The target is a DUF3077 domain-containing protein from Pseudomonas.

Target sequence: MPLAPLDEQLRTTLHDASLNNQVACITLVSAAQKIDDEELCEALFRTVAILRSDAERLAALAREASRGRIRRKP

Starting antibody Fv, numbered sequentially along each chain: VH: QVQLKESGPDLVQPSQTLSLTCTVSGFSVSDHAMHWVRQPPGKGLEWVGTLKITGTTYYNSALKSRLSISRDTSKNQVFLKLSSLETEDTAMYYCTRFEIPDFFNYEEDYWGQGTSVTVSS VL: DIQMTQTTSSLSASLGDRVTFSCRASQDIYNRLNWYQQKPDGTVKLLIFYTKDLQSGVPSRFSGSGSGTDYSLTIANLEQEDFATYFCQQGRPSRSTFGSGTKLEIK

Structure prediction before any mutation:
Amino acid sequence: MPLAPLDEQLRTTLHDASLNNQVACITLVSAAQKIDDEELCEALFRTVAILRSDAERLAALAREASRGRIRRKP
Amino acid sequence: QVQLKESGPDLVQPSQTLSLTCTVSGFSVSDHAMHWVRQPPGKGLEWVGTLKITGTTYYNSALKSRLSISRDTSKNQVFLKLSSLETEDTAMYYCTRFEIPDFFNYEEDYWGQGTSVTVSS
Amino acid sequence: DIQMTQTTSSLSASLGDRVTFSCRASQDIYNRLNWYQQKPDGTVKLLIFYTKDLQSGVPSRFSGSGSGTDYSLTIANLEQEDFATYFCQQGRPSRSTFGSGTKLEIK
């Protein structure tokens, strides 16, 4: 069955947030490889680790929403 | 076709300087971090050092005082010099390209076949 | 430098077994952990990157897990080709380091 409009909006918001984090990871890794500041480079890689974890969690929540397991209250 | 080929002397004496060359085809050595990794006989892999895209070098702290890594982008080559050789420097030496993976796809690692170096009096 | 410790130097196992390799980092490496296979002929192959992601062409019987400083590689249903030496590597390009390796031998 298709999701109610609010539940579809939730699903797509979670999905898009996950994708945005993935794109950010790609950009940050590229930047970290091109700079020489070792301390900043380490901070960028730590940020990438957080964003990868969040992207995985958001994608999982989007799948739960697509299955109707998470709903928005009208 | 990506190829990395290490070359240099196979037998050297203690206190001498080891000079190895990695000749690369299929990509530019200025576009990727390039690494040297060694493996003593019967032992594990040991990272020797890295030449970053920017030209900055990072070295294994145990080797740093004796180590120099450089490149010649016009010949597409990477070099390793290790001075004050000891018998413990006996190893297979590899030139390699590896990257931190992105979230979806890891760029392929490329490893040379390795060159055997024996440090013996 | 970040030290990568593989305390077990060798494991013995039979075809069809499940084995697990351990790797510990001296500090948090934020899941930037790779696993490599080295065959007896010296050939080195990347198996797993970023803790758990399988490199293209690697069979699904290989899996990785871990976080922080503690990481594991598991091979299910061992096949003849899996008897090799396994290395972990922390994945920073400028200061990468390897574990000493664990050799998997046929029992």
């Amino acid at each position: 069955m298709p999701l109610a409009p609010l539940d579809e909006q939730l699903r797509t918001t979670l999905h898009d947030a996950s994708l945005n984090n993935q794109v950010a990871c790609i950009t940050l890794v590229s930047a970290a490889q091109k700079i020489d500041d070792e301390e900043l480079c380490e901070a960028l890689f730590r940020t990438v680790a957080i964003l990868r974890s969040d992207a995985e969690r958001l994608a999982a929540l989007a799948r739960e929403a697509s299955r109707g397991r998470i709903r928005r209250k009208p | 076709q990506v190829q990395l080929k290490e070359s240099g002397p196979d037998l050297v004496q203690p206190s001498q300087t080891l000079s190895l060359t990695c000749t690369v085809s299929g990509f530019s050595v200025s576009d990727h971090a390039m690494h040297w990794v060694r493996q003593p006989p019967g032992k594990g892999l040991e990272w020797v050092g890295t030449l970053k895209i920017t030209g900055t070098t990072y070295y294994n702290s145990a080797l740093k005082s004796r180590l120099s890594i450089s490149r010649d982008t016009s010949k597409n080559q990477v070099f390793l010099k290790l001075s004050s050789l000891e018998t413990e420097d006996t190893a297979m030496y590899y030139c390699t390209r590896f990257e931190i993976p992105d979230f979806f796809n890891y760029e392929e690692d490329y490893w040379g076949q390795g060159t055997s170096v024996t440090v013996s009096s | 430098d970040i030290q990568m410790t593989q305390t077990t130097s060798s494991l013995s196992a039979s075809l069809g077994d499940r084995v697990t390799f351990s790797c510990r980092a001296s500090q948090d490496i934020y899941n930037r952990l790779n696993w490599y296979q080295q065959k007896p002929d010296g050939t080195v192959k990347l198996l797993i990157f970023y803790t758990k992601d399988l490199q293209s062409g690697v069979p699904s019987r290989f899996s990785g897990s871990g976080s922080g400083t503690d990481y594991s590689l598991t091979i299910a249903n061992l096949e003849q080709e899996d008897f090799a030496t396994y290395f972990c590597q922390q994945g920073r390009p400028s200061r990468s380091t390897f574990g000493s390796g664990t050799k998997l031998e046929i029992k």

All structures and binding changes described here are computed predictions, not laboratory measurements.

What does VH T56E do to the starting design? It scores below the start. In CDR-H2, Thr56 packs against and hydrogen-bonds to Asp36, in a target loop. The variant cannot be placed reliably, but a likely explanation is that glutamate replaces a hydrogen-bond donor with a negative charge beside another acid.

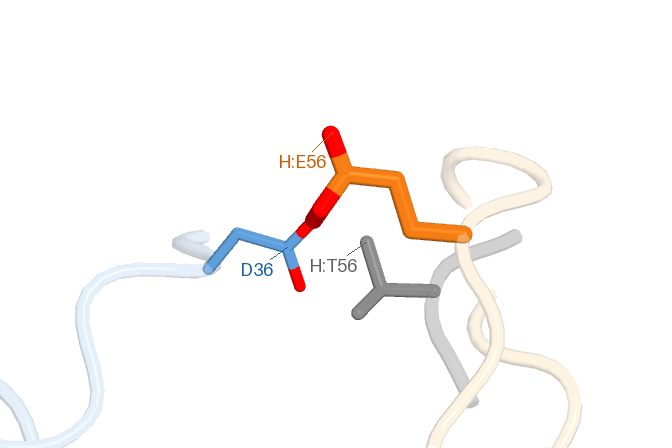
VH T56E near target Asp36, with the old side chain gray, the new one orange and target residues blue. Here and below, any dashes link polar atoms that lie close in one sampled model; the discussion ignores those that don't recur across predictions.

How do VH K52Q and VH E99T fare together? The pair gives a predicted loss. Lys52 in CDR-H2 forms a salt bridge with target Asp36 and a hydrogen bond to the Ile35 backbone, while Glu99 in CDR-H3 hydrogen-bonds to target Gln33. Glutamine cannot supply lysine's charge, but with two substitutions and an uncertain pose, neither can be singled out.

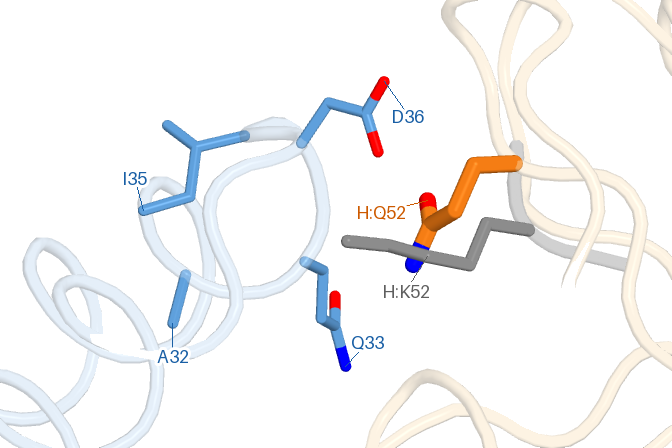
VH K52Q with target Ala32, Gln33, Ile35 and Asp36.

What follows from VL R32K? It is expected to reduce affinity. Arg32 in CDR-L1 makes a salt bridge with target Glu42 and packs against Phe45. Lysine keeps the charge, so arginine's reach or flat guanidinium group may matter, though the variant's pose is too uncertain to confirm this.

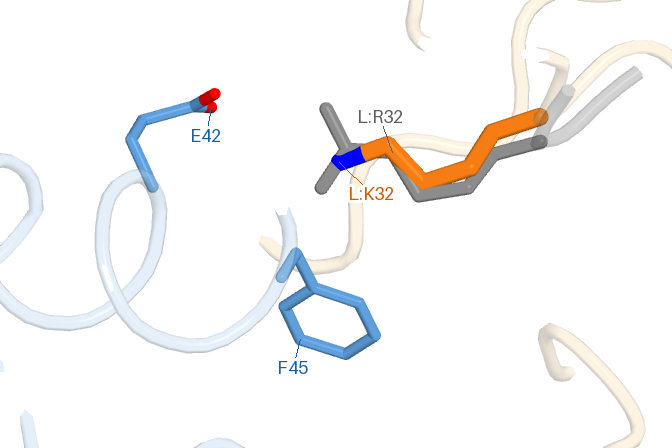
VL R32K beside target Glu42 and Phe45.

Where does VL Y50V land? It scores below the start. Tyr50 in CDR-L2 rests against target Arg52, and aromatic rings make good partners for arginine. No dependable pose emerges with valine, which is probably too short to cover this part of the helix.

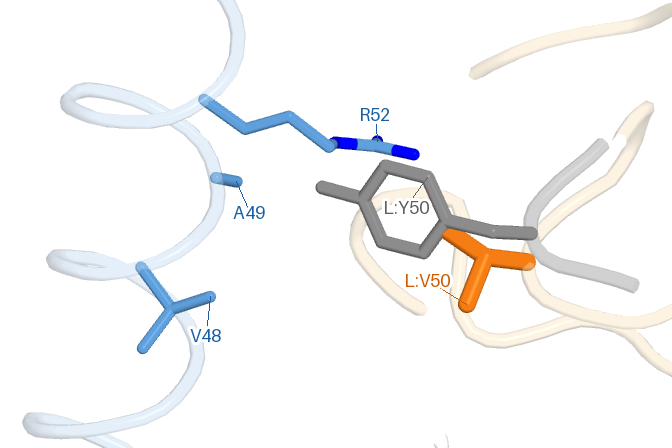
VL Y50V with target Val48, Ala49 and Arg52.

What happens with VH K52A alone? This round brings a predicted loss. Alanine can make neither lysine's salt bridge to target Asp36 nor its hydrogen bond to the Ile35 backbone. Although the variant's placement is unclear, both replacements tried here are consistent with a need for a long, positive side chain.

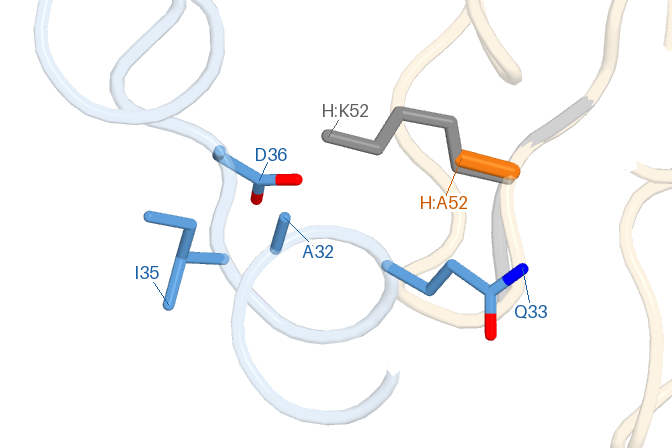
VH K52A, laid onto the earlier design's pose, with target Ala32, Gln33, Ile35 and Asp36.

How does VH I100R compare? It scores about level with the start, which is kept. Ile100 in CDR-H3 packs against target Phe45, and the longer arginine reaches Val29 and Gln33 as well. Meanwhile VH Glu99 loses its hydrogen bond to Gln33, so the changes may offset each other.

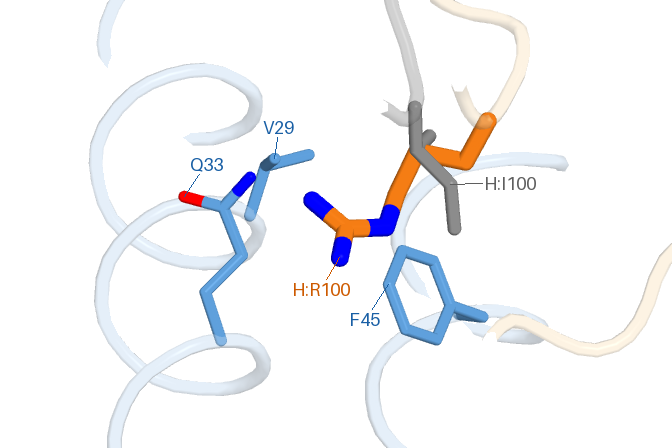
VH I100R among target Val29, Gln33 and Phe45.

What is the effect of VH T54P? Predicted affinity is essentially unchanged, and the substitution is not adopted. In CDR-H2, proline preserves threonine's packing on target Lys34 and Asp36 but cannot keep its hydrogen bond to Asp36. VH Lys52 also loses its salt bridge there. Elsewhere, VH Phe103 picks up target Ala55 and VL Asp53 sits close to the like-charged Glu56. Packing may matter more than the hydroxyl at position 54.

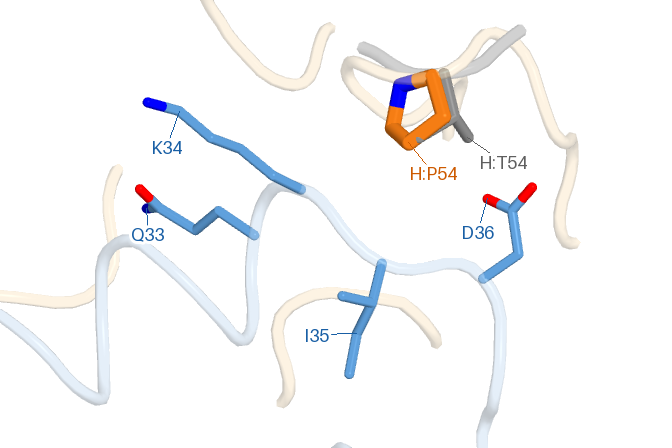
VH T54P with target Gln33, Lys34, Ile35 and Asp36.

What about VL K52S? It scores on a par with the start and is set aside. This lysine, in CDR-L2, forms a salt bridge with target Glu56, whereas serine makes no lasting contact. The hydrogen bond from VH Glu99 to target Gln33 also disappears. The salt bridge seems to contribute little, as is common for charge pairs exposed to water.

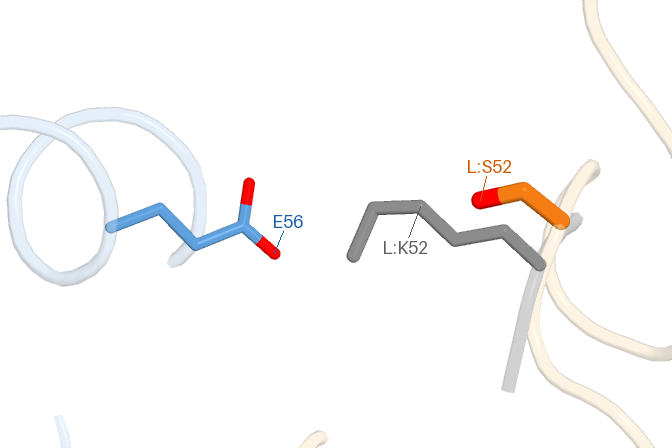
VL K52S near target Glu56.

And VL K52Y? Again there is no clear predicted change, so the start remains the best design so far. Tyrosine cannot form the salt bridge with target Glu56, and the uncertain pose leaves its own contacts unknown. The result tentatively supports a tolerant position.

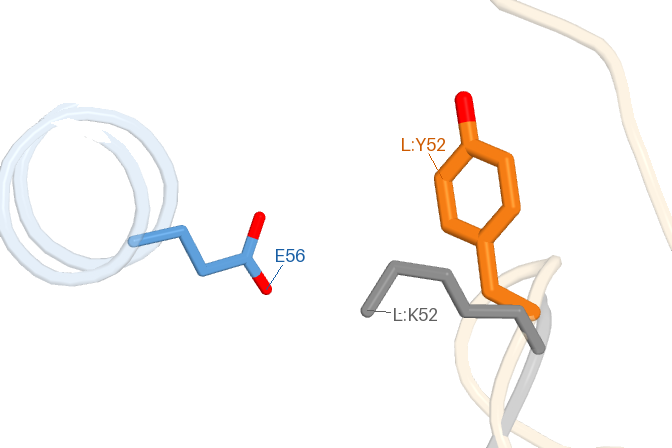
VL K52Y near target Glu56.

What comes of combining VL Y50W and VL R92Y? The result is a large predicted gain, and it becomes the best design so far. Where Tyr50 contacts only target Arg52, Trp50 spreads across Phe45, Val48, Ala49 and Arg52. The broad indole plausibly suits this largely nonpolar helix face. In CDR-L3, Arg92 gives up its packing and salt bridge with target Glu42, and Tyr92 finds no steady partner. VL Asp53 also lies near target Glu56. The contacts point toward tryptophan, but this round cannot divide the credit.

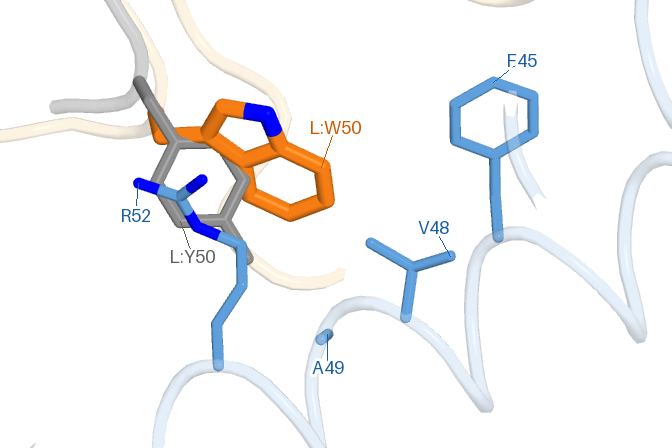
VL Y50W against target Phe45, Val48, Ala49 and Arg52.

On this new background, how do VH Y58S and VL K52V perform? Together they score below the best design so far. Tyr58 in CDR-H2 hydrogen-bonds to the backbone of target Asp36 and packs on Glu38, while serine only grazes Glu38. VL Val52 loses the salt bridge to Glu56, and VH Lys52 trades its bond to the target Ile35 backbone for a salt bridge with Glu38. Given the earlier tolerance at VL 52, losing Tyr58 is the likelier cause, though it is not tested alone.

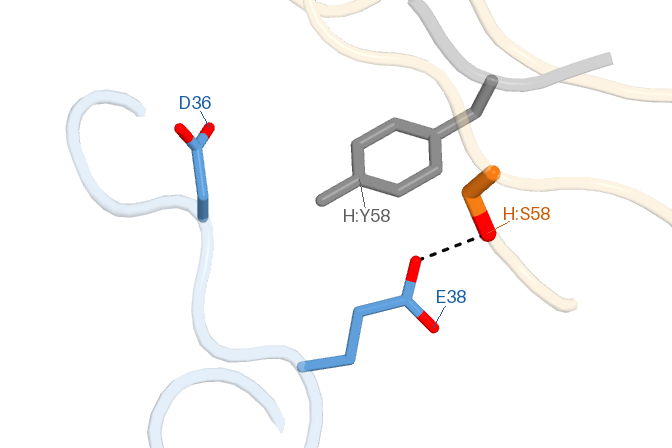
VH Y58S beside target Asp36 and Glu38.

What does VH E99G bring? It is expected to enhance affinity and is carried forward. Glutamate's hydrogen bond to target Gln33 goes, and glycine makes no stable contact. VH Ile100 leaves target Phe45, while VL Tyr92 settles onto it and VL Pro93 gains Cys41. Removing the side chain may give CDR-H3 room or flexibility that lets the neighboring loops fit better.

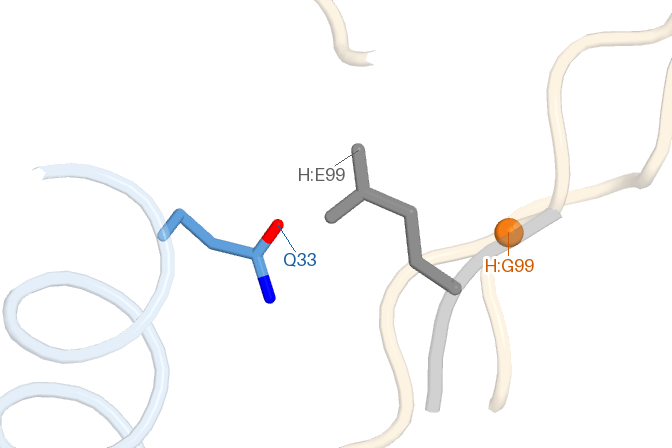
VH E99G near target Gln33.

What if VL W50Y and VL Y92R restore those two starting residues? The variant scores far below the best design so far. Tyr50 keeps only target Arg52, giving up Phe45, Val48 and Ala49. Arg92 regains the Glu42 salt bridge but lacks tyrosine's packing on Phe45. VH Lys52 also loses a bond to the target Ala32 backbone, and VL Pro93 leaves Cys41. Aromatic coverage of this helix appears to be worth more than the recovered charge pair.

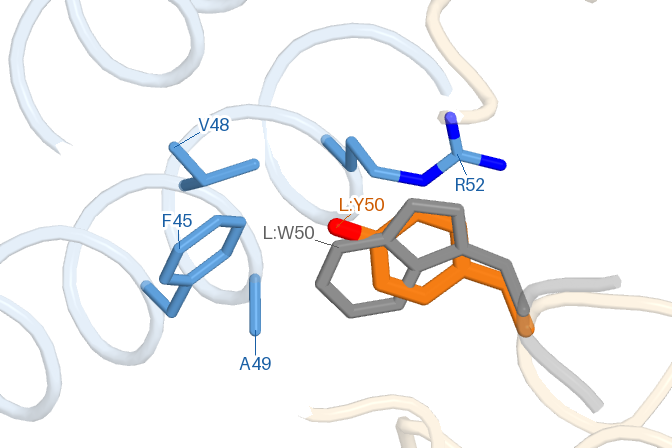
VL W50Y with target Phe45, Val48, Ala49 and Arg52.

How does VL W50Y fare when paired with VH D102N? This pair is expected to reduce affinity. Position 50 again retains only target Arg52. In CDR-H3, Asn102 packs on target Ile26 as aspartate does, but the backbone hydrogen bond to Arg52 is gone. VH Ile100 gains target Val29, and VH Lys52 loses its bond to Ala32. The smaller drop than in the previous round hints that Tyr92 helps too, although D102N clouds the comparison.

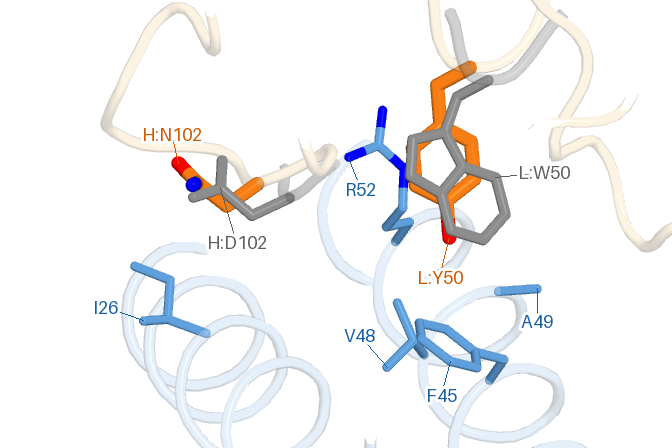
VL W50Y and VH D102N with target Ile26, Phe45, Val48, Ala49 and Arg52.

What is the outcome of VL P93S? It scores above the best design so far and takes its place. In CDR-L3, proline packs on target Cys41 and Phe45, whereas serine merely brushes Glu42. Its neighbor Tyr92, however, now packs on target Glu42 and Arg46 and hydrogen-bonds to Arg46. In exchange, VL Tyr30 loses a hydrogen bond to Arg46, VL Arg32 its salt bridge to Glu42, and VL Trp50 its contact with Phe45. A small, less constrained residue probably lets Tyr92 seat more fully.

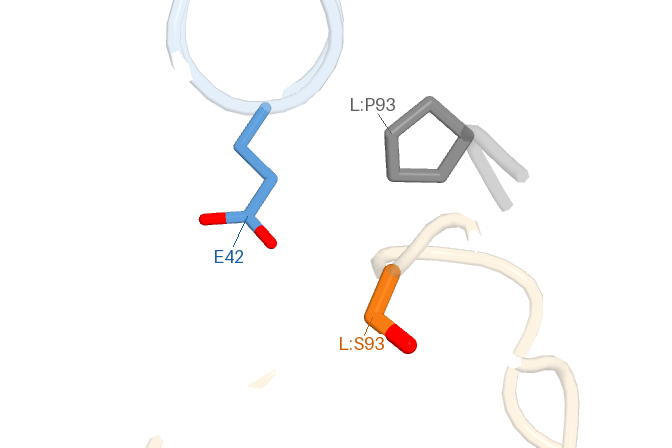
VL P93S near target Glu42, with the old binder laid onto the new pose.

What do VH Y58W and VL R95L do together? They produce a predicted loss. Trp58 still packs on target Glu38 but lacks tyrosine's hydrogen bond to the Asp36 backbone. Leu95 in CDR-L3 gives up arginine's salt bridge to Glu38 and has no steady contact. New packing of VH Ile53 on target Gln33 and VL Trp50 on Phase45's ring does not appear to compensate. This acidic patch seems to prefer polar partners, though either substitution could be responsible.

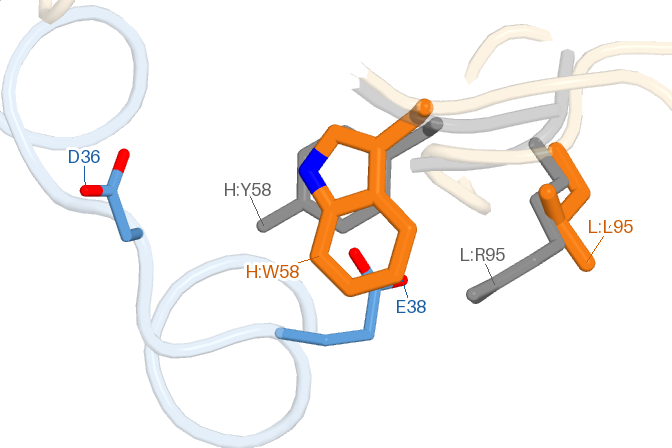
VH Y58W and VL R95L with target Asp36 and Glu38.

How does VL S93F turn out? It is expected to reduce affinity sharply. Phenylalanine makes more contact than serine, packing on target Ala32, Gln33 and Phe45, and VL Arg32 recovers its Glu42 salt bridge. But VL Tyr92 loses its packing on Glu42 and its hydrogen bond to Arg46, while VH Phe103 shifts from target Cys25 to Glu56. The bulky ring probably pushes the interface out of its better arrangement.

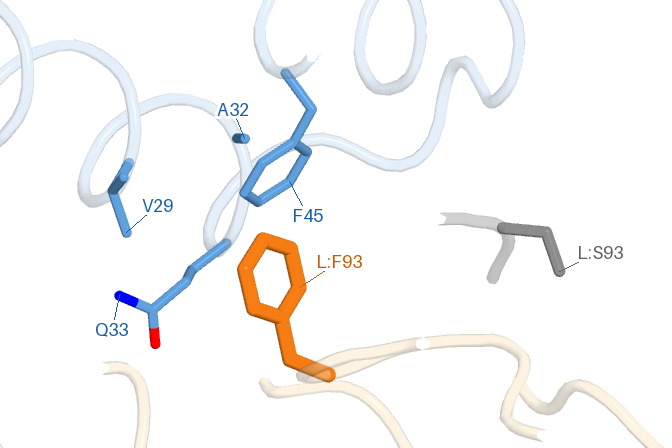
VL S93F with target Val29, Ala32, Gln33 and Phe45, the old binder laid onto the new pose.

What does VH D102P do? It scores below the best design so far. Aspartate and proline both pack on target Ile26, so the contacts do not explain the difference. Lost charge or a constrained CDR-H3 backbone are possibilities.

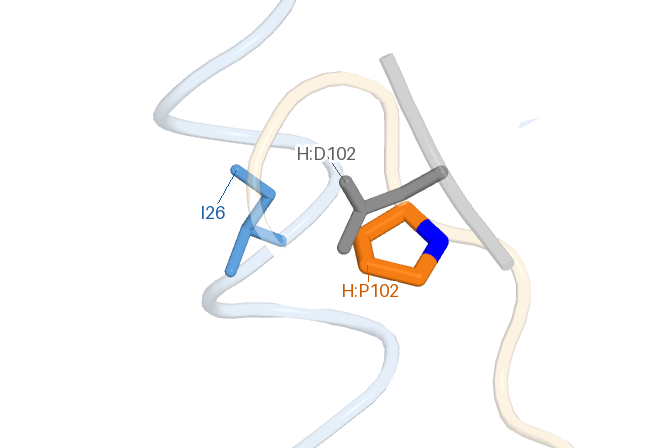
VH D102P beside target Ile26.

The best design overall carries VH E99G with VL Y50W, R92Y and P93S. It scores far above the start, and its interface is predicted with confidence.

Final sequence: VH: QVQLKESGPDLVQPSQTLSLTCTVSGFSVSDHAMHWVRQPPGKGLEWVGTLKITGTTYYNSALKSRLSISRDTSKNQVFLKLSSLETEDTAMYYCTRFGIPDFFNYEEDYWGQGTSVTVSS VL: DIQMTQTTSSLSASLGDRVTFSCRASQDIYNRLNWYQQKPDGTVKLLIFWTKDLQSGVPSRFSGSGSGTDYSLTIANLEQEDFATYFCQQGYSSRSTFGSGTKLEIK

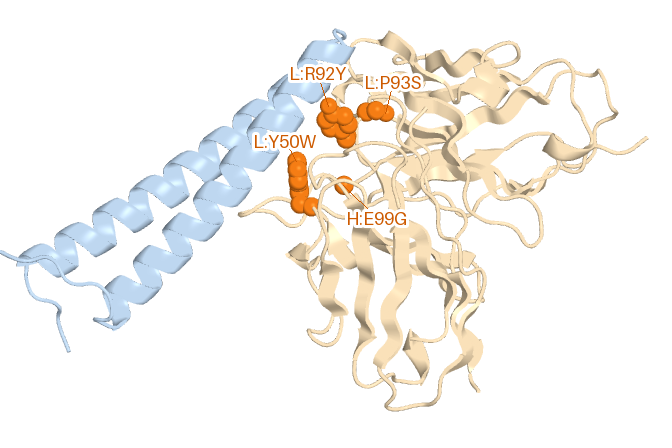
The whole final complex, with the target pale blue, the binder pale orange and side chains that differ from the start as orange spheres.

The predictions favor broad aromatic coverage of the target helix from Glu42 to Arg52: tryptophan at VL 50 over Val48, Ala49 and Arg52, and tyrosine at VL 92 against Glu42, Phe45 and Arg46. Small residues, serine at VL 93 and glycine at VH 99, seem to help this fit. Arginine is preferred to lysine at VL 32, beside Phe45. In CDR-H3, Asp102, Phe103 and Phe104 together cover target Gln22, Cys25 and Ile26, though the two phenylalanines are never varied.

Around target Ala32 to Glu38, the predictions favor hydrogen-bond donors and positive charge: VH Lys52 reaching the backbone, VH Thr56 at Asp36 and, on evidence from paired substitutions only, VH Tyr58 and VL Arg95 at Glu38. VH 54, VH 100 and VL 52 tolerate the single substitutions tried, without predicted benefit. The changes to avoid are an acid facing Asp36, a shortened VH 52, a smaller side chain at VL 50, bulk at VL 93 and proline at VH 102.